Biochemist: How does our starting nanobody sit on its target, an AsnC family protein from Pelagimonas varians?

Target: MTCLFVQIQCRPGTTYKVADEIALREFHSELYSTSGQYELLMKLYVPEDEDVGKYINAKLMDIDGIERTFTTLTFKAF

Starting nanobody: QVQLQESGGGLVQPGGSLRLSCAASGFTFEYINSRWYRQAPGEEREFVAFISFFGYYINYADSVKGRFTISRDNGKNTLYLQMNSLKPEDTAVYFCVAYVGGGEESWGQGTQVTVSS

This is the structural model for those sequences.
Amino acid sequence: MTCLFVQIQCRPGTTYKVADEIALREFHSELYSTSGQYELLMKLYVPEDEDVGKYINAKLMDIDGIERTFTTLTFKAF
Amino acid sequence: QVQLQESGGGLVQPGGSLRLSCAASGFTFEYINSRWYRQAPGEEREFVAFISFFGYYINYADSVKGRFTISRDNGKNTLYLQMNSLKPEDTAVYFCVAYVGGGEESWGQGTQVTVSS
Repeated sequence: MTCLFVQIQCRPGTTYKVADEIALREFHSELYSTSGQYELLMKLYVPEDEDVGKYINAKLMDIDGIERTFTTLTFKAF
Repeated sequence: QVQLQESGGGLVQPGGSLRLSCAASGFTFEYINSRWYRQAPGEEREFVAFISFFGYYINYADSVKGRFTISRDNGKNTLYLQMNSLKPEDTAVYFCVAYVGGGEESWGQGTQVTVSS
């Protein structure tokens, strides 16, 4: 399993509903609201043999309110 | 460590009411999808009710819709199931279930509800 962090930018007024839609799908490990240019930070684990970009897009498909995402791969936890 | 403890079960007559509670330790319900399931003797576990993370999505099994209400009190870190107009068919062990992330669920030990005249 590869650990990923995804920052999610939401259209104004949609952040909590986007968070609930993500939570409904139950694929994340942790989900936070954050300050700055992005509204949500999601931690998740992806199988090593998966295409990360395709996996993320499939999991977030059709959620109204997501404007963009930024994915950070991790290589090692200390 | 997520741990769940149900309470509020008991013996009640048909048409009666009970309120089940589920107390959590090791996490806060406010940020977790939660469910009630039930299991009658010799049967598979059956979905009863669901409440999402912020409560935008609430769902019930058809067999309990209109009679049962799921709710959450974040101040007490407790999930509730209000059960009204109880029937003998509602007799079961009721389980509180929380999604704890990464494809994992945490289950309580269950509380017995018996509806009998």

Structural biologist: It has no reliable placement. Every structure and binding verdict here comes from computation rather than experiment.

Biochemist: Is the nanobody a worse binder after Phe54→Asp in CDR2?

Structural biologist: Phe54 has no assignable contacts, but yes, the mutant is predicted to bind worse. It cannot be placed either, so the cause is unclear, and we keep the starting design.

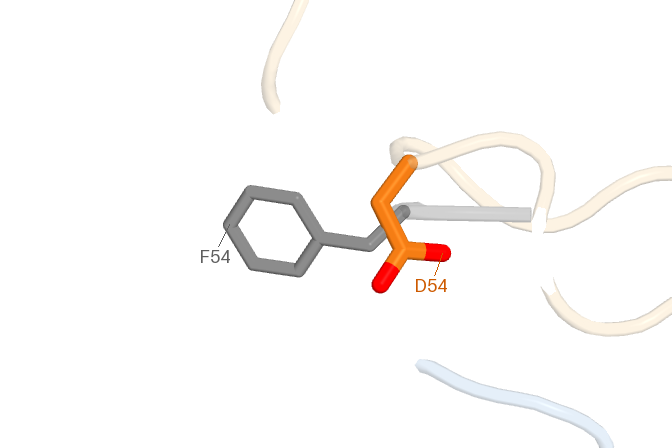
Phe54→Asp, with the old binder overlaid on the new pose, shows the old side chain in gray and the new in orange; target residues, blue in close-ups, are too distant to draw. Only one of the repeated predictions is pictured each time, with dashes for its possible hydrogen bonds; a bond that most other predictions lack is treated as absent in the text.

Biochemist: How would you describe the impact of Tyr99→Lys in CDR3, where the old contacts are also unknown?

Structural biologist: Positive, the predictions say. A pose emerges in which Lys99 forms a salt bridge with Glu26 in a target loop, so complementary charge probably helps. This becomes the best design so far, and we build on it.

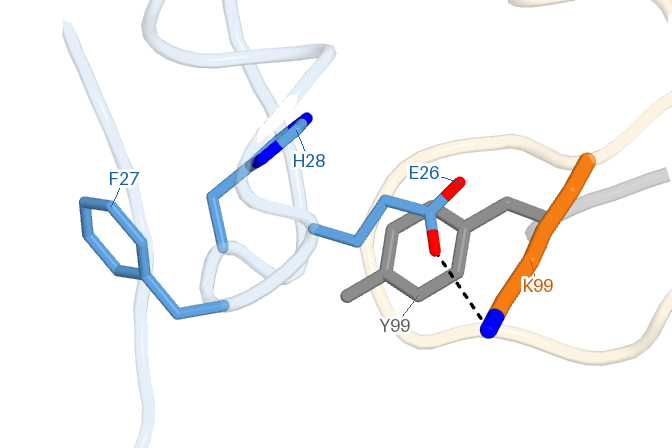
Tyr99→Lys beside target Glu26, Phe27 and His28.

Biochemist: If we combine Tyr56→Glu, Lys99→Tyr and Gly101→Lys, do we lose affinity?

Structural biologist: CDR2's Tyr56 rests against target helix residues Tyr16, Lys17 and Asp20, its backbone hydrogen-bonding to Asp20. Lys99 pairs with target Glu26, and CDR3's Gly101 grazes target Glu26 and His28. Yes, predicted affinity falls sharply. The pose becomes uncertain, plausibly because both ring and salt bridge are removed.

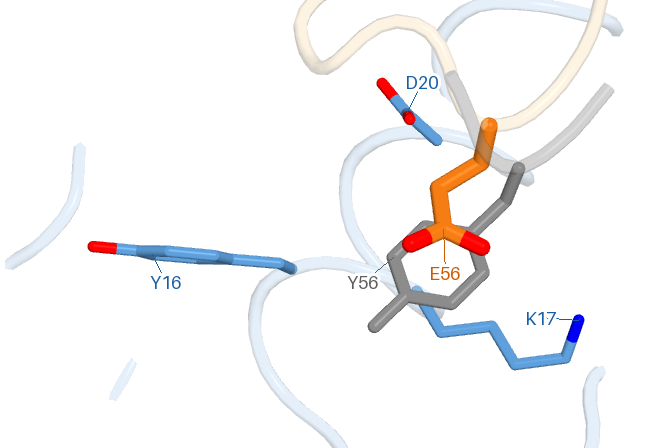
Tyr56→Glu beside target Tyr16, Lys17 and Asp20.

Biochemist: Would Lys99→Gly alone, replacing target Glu26's partner, mature affinity?

Structural biologist: No, it erodes predicted affinity and leaves no dependable pose. Neither glycine nor tyrosine offers a positive charge, which may be what this position needs.

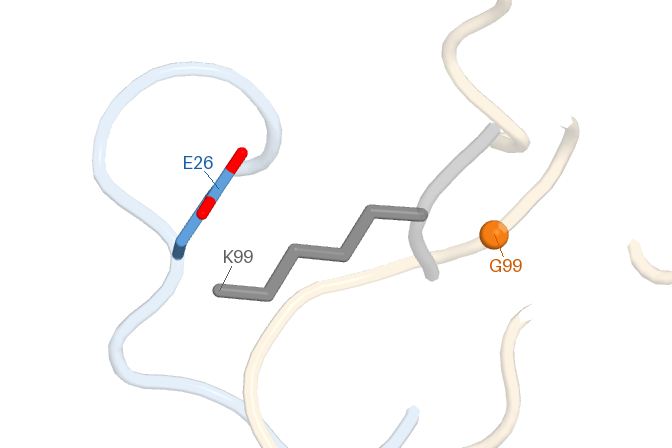
Lys99→Gly beside target Glu26.

Biochemist: Is binding worse after Tyr56→Glu and Gly101→Glu, at those same helix and loop contacts?

Structural biologist: Yes, modelled binding is worse, and the placement is unresolved even with Lys99 retained. Added acids may be repelled by target Asp20 and Glu26, though neither mutation is isolated.

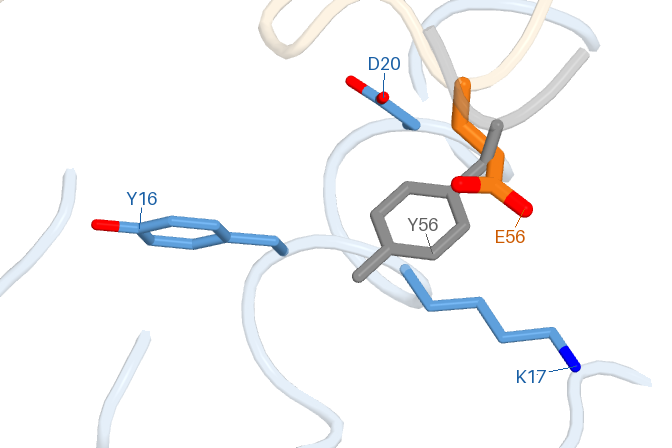
Tyr56→Glu near target Tyr16, Lys17 and Asp20.

Biochemist: What is the impact of Asn33→Glu in CDR1?

Structural biologist: Asn33 touches target Ala23 and hydrogen-bonds to its backbone. The expected impact is negative, with no clear pose. Glutamate cannot donate a hydrogen bond as the amide can, which may explain it.

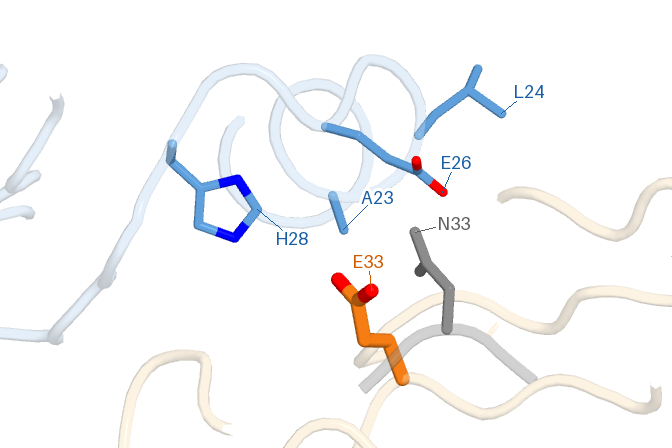
Asn33→Glu among target Ala23, Leu24, Glu26 and His28.

Biochemist: Do we lose affinity with Phe54→Thr and Gly101→Ser?

Structural biologist: Phe54 now covers target Tyr16, Ala19 and Asp20, bonding to Asp20 through its backbone, while Gly101 skims the target loop. Yes, computed affinity falls steeply, and no trustworthy pose remains. Lost hydrophobic packing or reduced loop flexibility could be responsible.

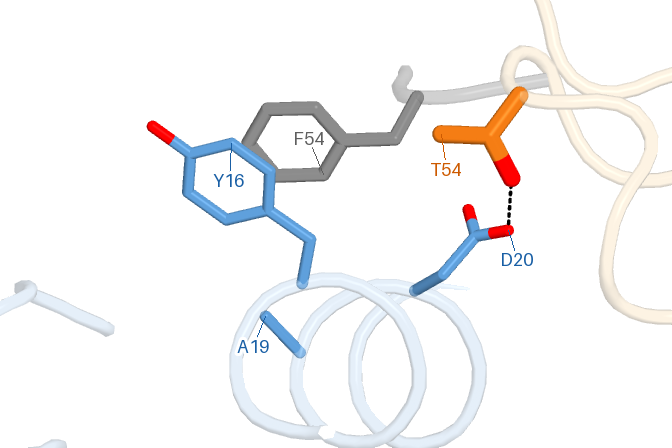
Phe54→Thr beside target Tyr16, Ala19 and Asp20.

Biochemist: Would Gly55→Arg in CDR2 count as affinity-maturing?

Structural biologist: Gly55's backbone hydrogen-bonds to target Asp20. No, predicted affinity stays flat. Arginine keeps that bond, presumably because it needs no particular side chain. We retain glycine.

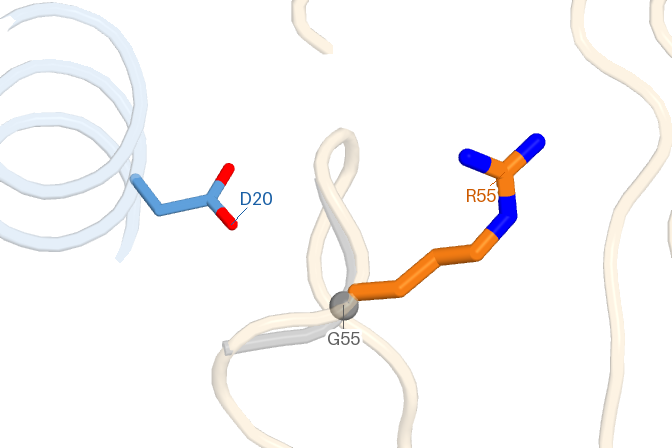
Gly55→Arg beside target Asp20.

Biochemist: Is binding worse after Phe54→Ile, replacing the ring against target Tyr16, Ala19 and Asp20?

Structural biologist: No, it is predicted to be about the same. Ile54 keeps the backbone bond and packing with target Asp20. Asn33 gains a hydrogen bond to target Glu26, while binder Tyr31 and Ser52 lose packing against target Leu31 and Asp20, respectively. A sizeable hydrophobe may suffice here, but Phe54 stays.

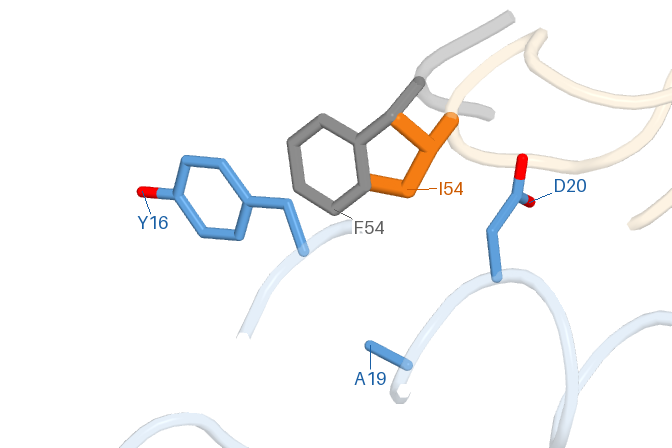
Phe54→Ile beside target Tyr16, Ala19 and Asp20.

Biochemist: How would you describe Ser52→Thr in CDR2 with Gly102→Leu in CDR3?

Structural biologist: Ser52 touches and hydrogen-bonds to target Asp20, and Gly102 bonds backbone to backbone with target Glu26 and His28. The predicted effect is positive, and both mutations carry forward. Thr52 keeps its contacts and reaches target Leu24. Leu102 lies against target Glu26 and Phe27, retaining only the His28 bond. Extra nonpolar contact at either site probably helps.

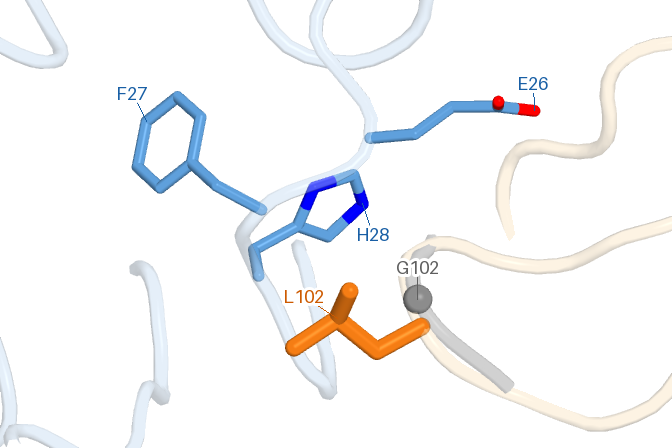
Gly102→Leu beside target Glu26, Phe27 and His28.

Biochemist: If we make Arg35→His and Lys99→His, do we lose affinity?

Structural biologist: CDR1's Arg35 forms a salt bridge with target Glu26, which Lys99 now only brushes. Yes, modelled affinity falls. Neither histidine holds a steady contact, and binder Tyr31 and Thr52 lose packing against target Tyr32 and Leu24, respectively. Histidine is probably too short and too rarely charged to substitute.

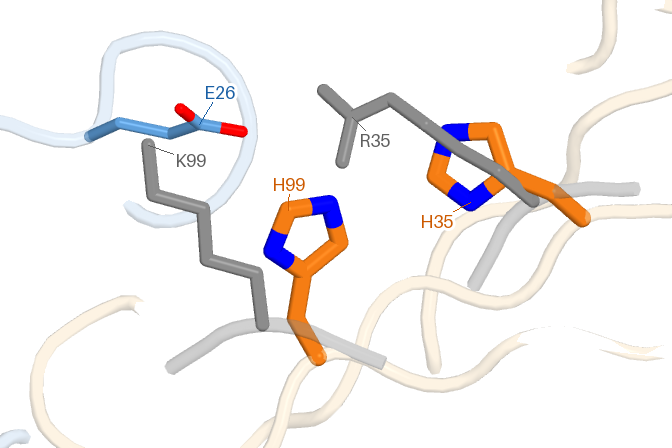
Arg35→His and Lys99→His beside target Glu26.

Biochemist: Would Phe53→Trp with Tyr56→Asn mature affinity?

Structural biologist: Both CDR2 backbones bond to target Asp20, and Tyr56 also leans on target Tyr16 and Lys17. No, the pair erodes predicted affinity. The backbone bonds survive, Asn56 adds a hydrogen bond to Asp20, and binder Tyr31 gains one to target Ser33's backbone. These may not repay the lost tyrosine packing, although tryptophan's bulk could also matter.

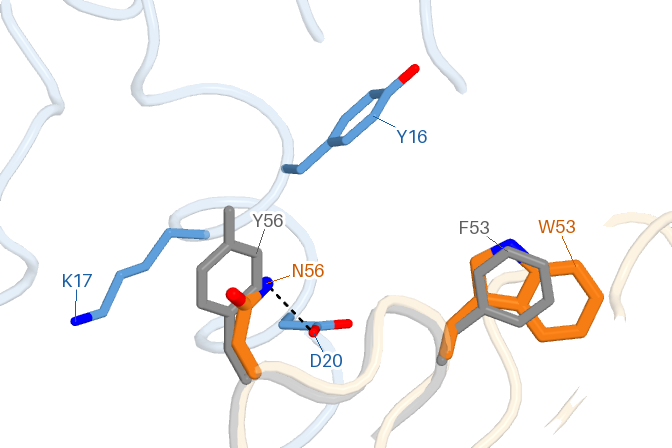
Tyr56→Asn and Phe53→Trp with target Tyr16, Lys17 and Asp20.

Biochemist: Is binding worse after Phe53→Glu and Phe54→Lys?

Structural biologist: Both backbones engage target Asp20, with Phe54 also against target Tyr16 and Ala19. Yes, predicted binding is far worse, with no credible pose. Charged side chains probably suit this partly nonpolar helix face poorly.

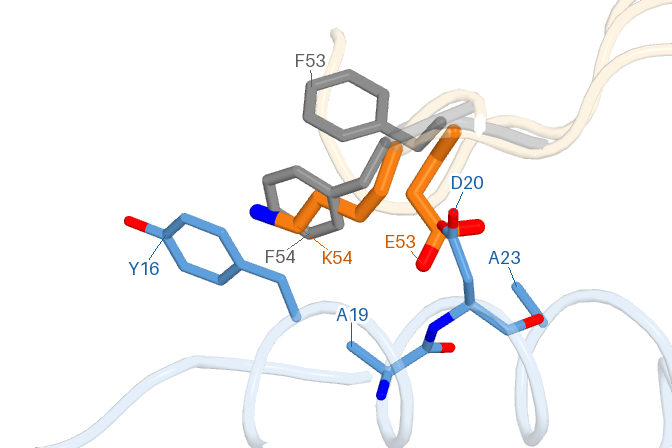
Phe54→Lys and Phe53→Glu, overlaid on the earlier pose, with target Tyr16, Ala19, Asp20 and Ala23.

Biochemist: What impact do Asn33→Val, Thr52→Ile and Tyr56→Phe have together?

Structural biologist: Asn33 hydrogen-bonds to target Ala23 and Glu26, and Thr52 to target Asp20, while Tyr56 lies along the helix. The computed impact is strongly negative, and the mutant cannot be placed reliably. Each mutation removes a polar group, so lost hydrogen bonding is a likely cause.

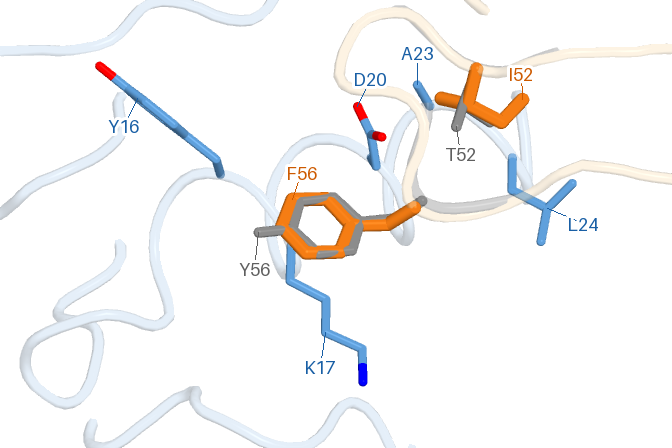
Tyr56→Phe and Thr52→Ile with target Tyr16, Lys17, Asp20, Ala23 and Leu24.

Biochemist: Do Ile32→Ala and Phe53→Leu cost us affinity?

Structural biologist: CDR1's Ile32 has no lasting target contact, and Phe53 has just its backbone bond to target Asp20. No, we gain predicted affinity and keep both. Leu53 preserves the bond and nestles against target Ala23. Ala32 makes no steady contact, and binder Tyr31 loses packing against target Leu31 and Tyr32. Leucine may fit the helix better, but alanine could contribute indirectly.

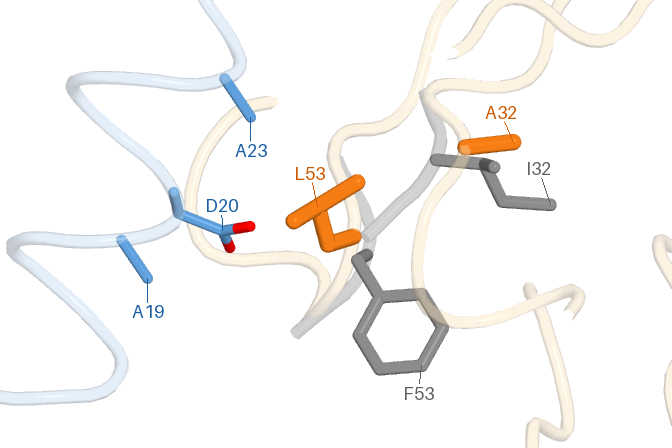
Phe53→Leu and Ile32→Ala with target Ala19, Asp20 and Ala23.

Biochemist: Would Leu53→Gln with Gly55→Arg be affinity-maturing?

Structural biologist: Both backbones bond to target Asp20, and Leu53 meets target Ala23. No, expected affinity erodes severely. Those contacts persist, and Phe54 even gains packing against target Ala19, so the contacts don't explain it. Arg55 was neutral alone, which casts suspicion on glutamine, though that was in an earlier design.

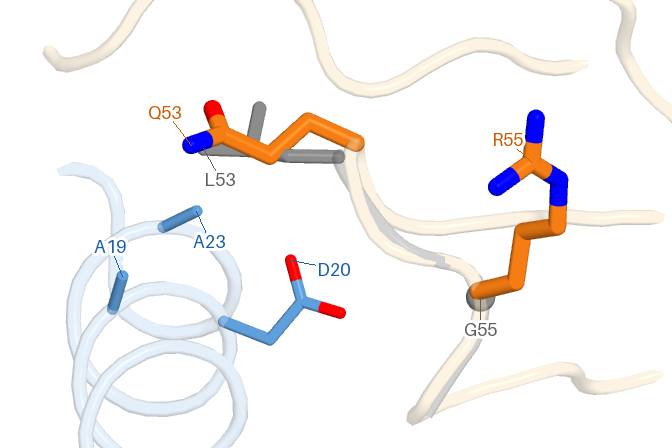
Leu53→Gln and Gly55→Arg with target Ala19, Asp20 and Ala23.

Biochemist: Is binding worse after Glu30→Ser, Tyr31→Asn and Ser34→Met in CDR1?

Structural biologist: Of these, only Tyr31 makes even a glancing contact, with target Tyr32. No, the mutant is predicted to bind better and becomes the best design so far. None of the new residues steadily touches the target, leaving the gain unexplained.

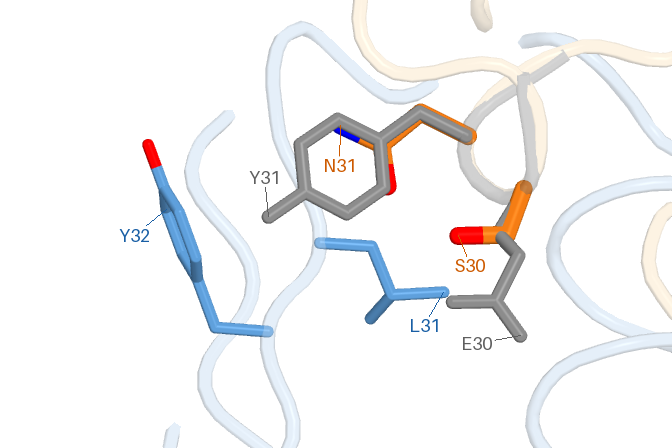
Tyr31→Asn and Glu30→Ser with target Leu31 and Tyr32.

Biochemist: How would you describe the impact of Tyr57→Ile with Lys99→Asp?

Structural biologist: CDR2's Tyr57 lies across target Asp20, Glu21 and Leu24, hydrogen-bonding to Glu21, and Lys99 contacts target Glu26. The prediction is strongly negative. Ile57 keeps only the Glu21 and Leu24 packing, and Asp99 puts negative charge beside Glu26. Asn33 and Leu102 lose their bonds to the target loop and Thr52 leaves Leu24, despite new packing elsewhere. Repulsion and lost hydrogen bonds may both contribute.

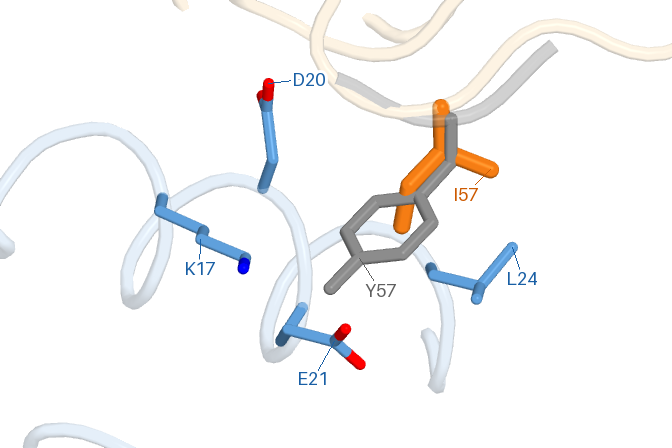
Tyr57→Ile among target Lys17, Asp20, Glu21 and Leu24.

Biochemist: Which design comes out best overall?

Structural biologist: The one carrying Glu30→Ser, Tyr31→Asn, Ile32→Ala, Ser34→Met, Ser52→Thr, Phe53→Leu, Tyr99→Lys and Gly102→Leu. It has a confidently modelled interface and is predicted to bind far better than the start.

Its sequence: QVQLQESGGGLVQPGGSLRLSCAASGFTFSNANMRWYRQAPGEEREFVAFITLFGYYINYADSVKGRFTISRDNGKNTLYLQMNSLKPEDTAVYFCVAKVGLGEESWGQGTQVTVSS

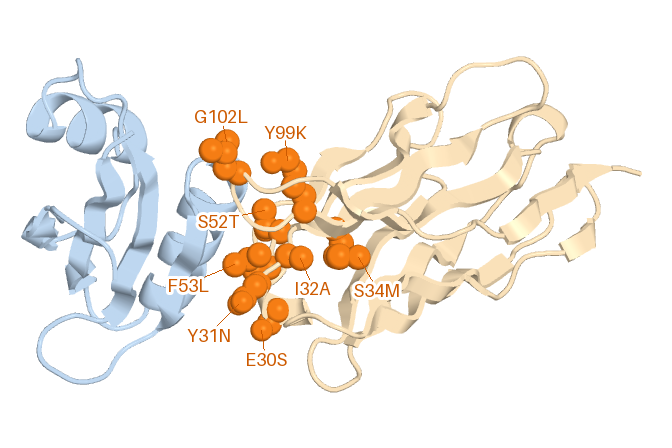
The final complex, with the target pale blue, the binder pale orange and side chains that differ from the start as orange spheres.

Biochemist: So what does this target want from a binder?

Structural biologist: The predictions favor a CDR2 that grips target Asp20 through Thr52's hydroxyl and the backbone of residues 53 to 56. Around it, they favor hydrophobic and aromatic side chains on the target helix: Leu53 on Ala23, Phe54 and Tyr56 on Tyr16, and Phe50 and Tyr57 on Leu24. Isoleucine is tolerated at 54.

At the target loop, they favor positive Arg35 and Lys99 and hydrogen-bonding Asn33 around Glu26, with Leu102's backbone bonded to His28. They disfavor acids at binder positions 33, 54, 56 and 99, polar replacements at 53, and stripping the interface's hydrogen-bonding groups, though much of that evidence comes from combined mutations.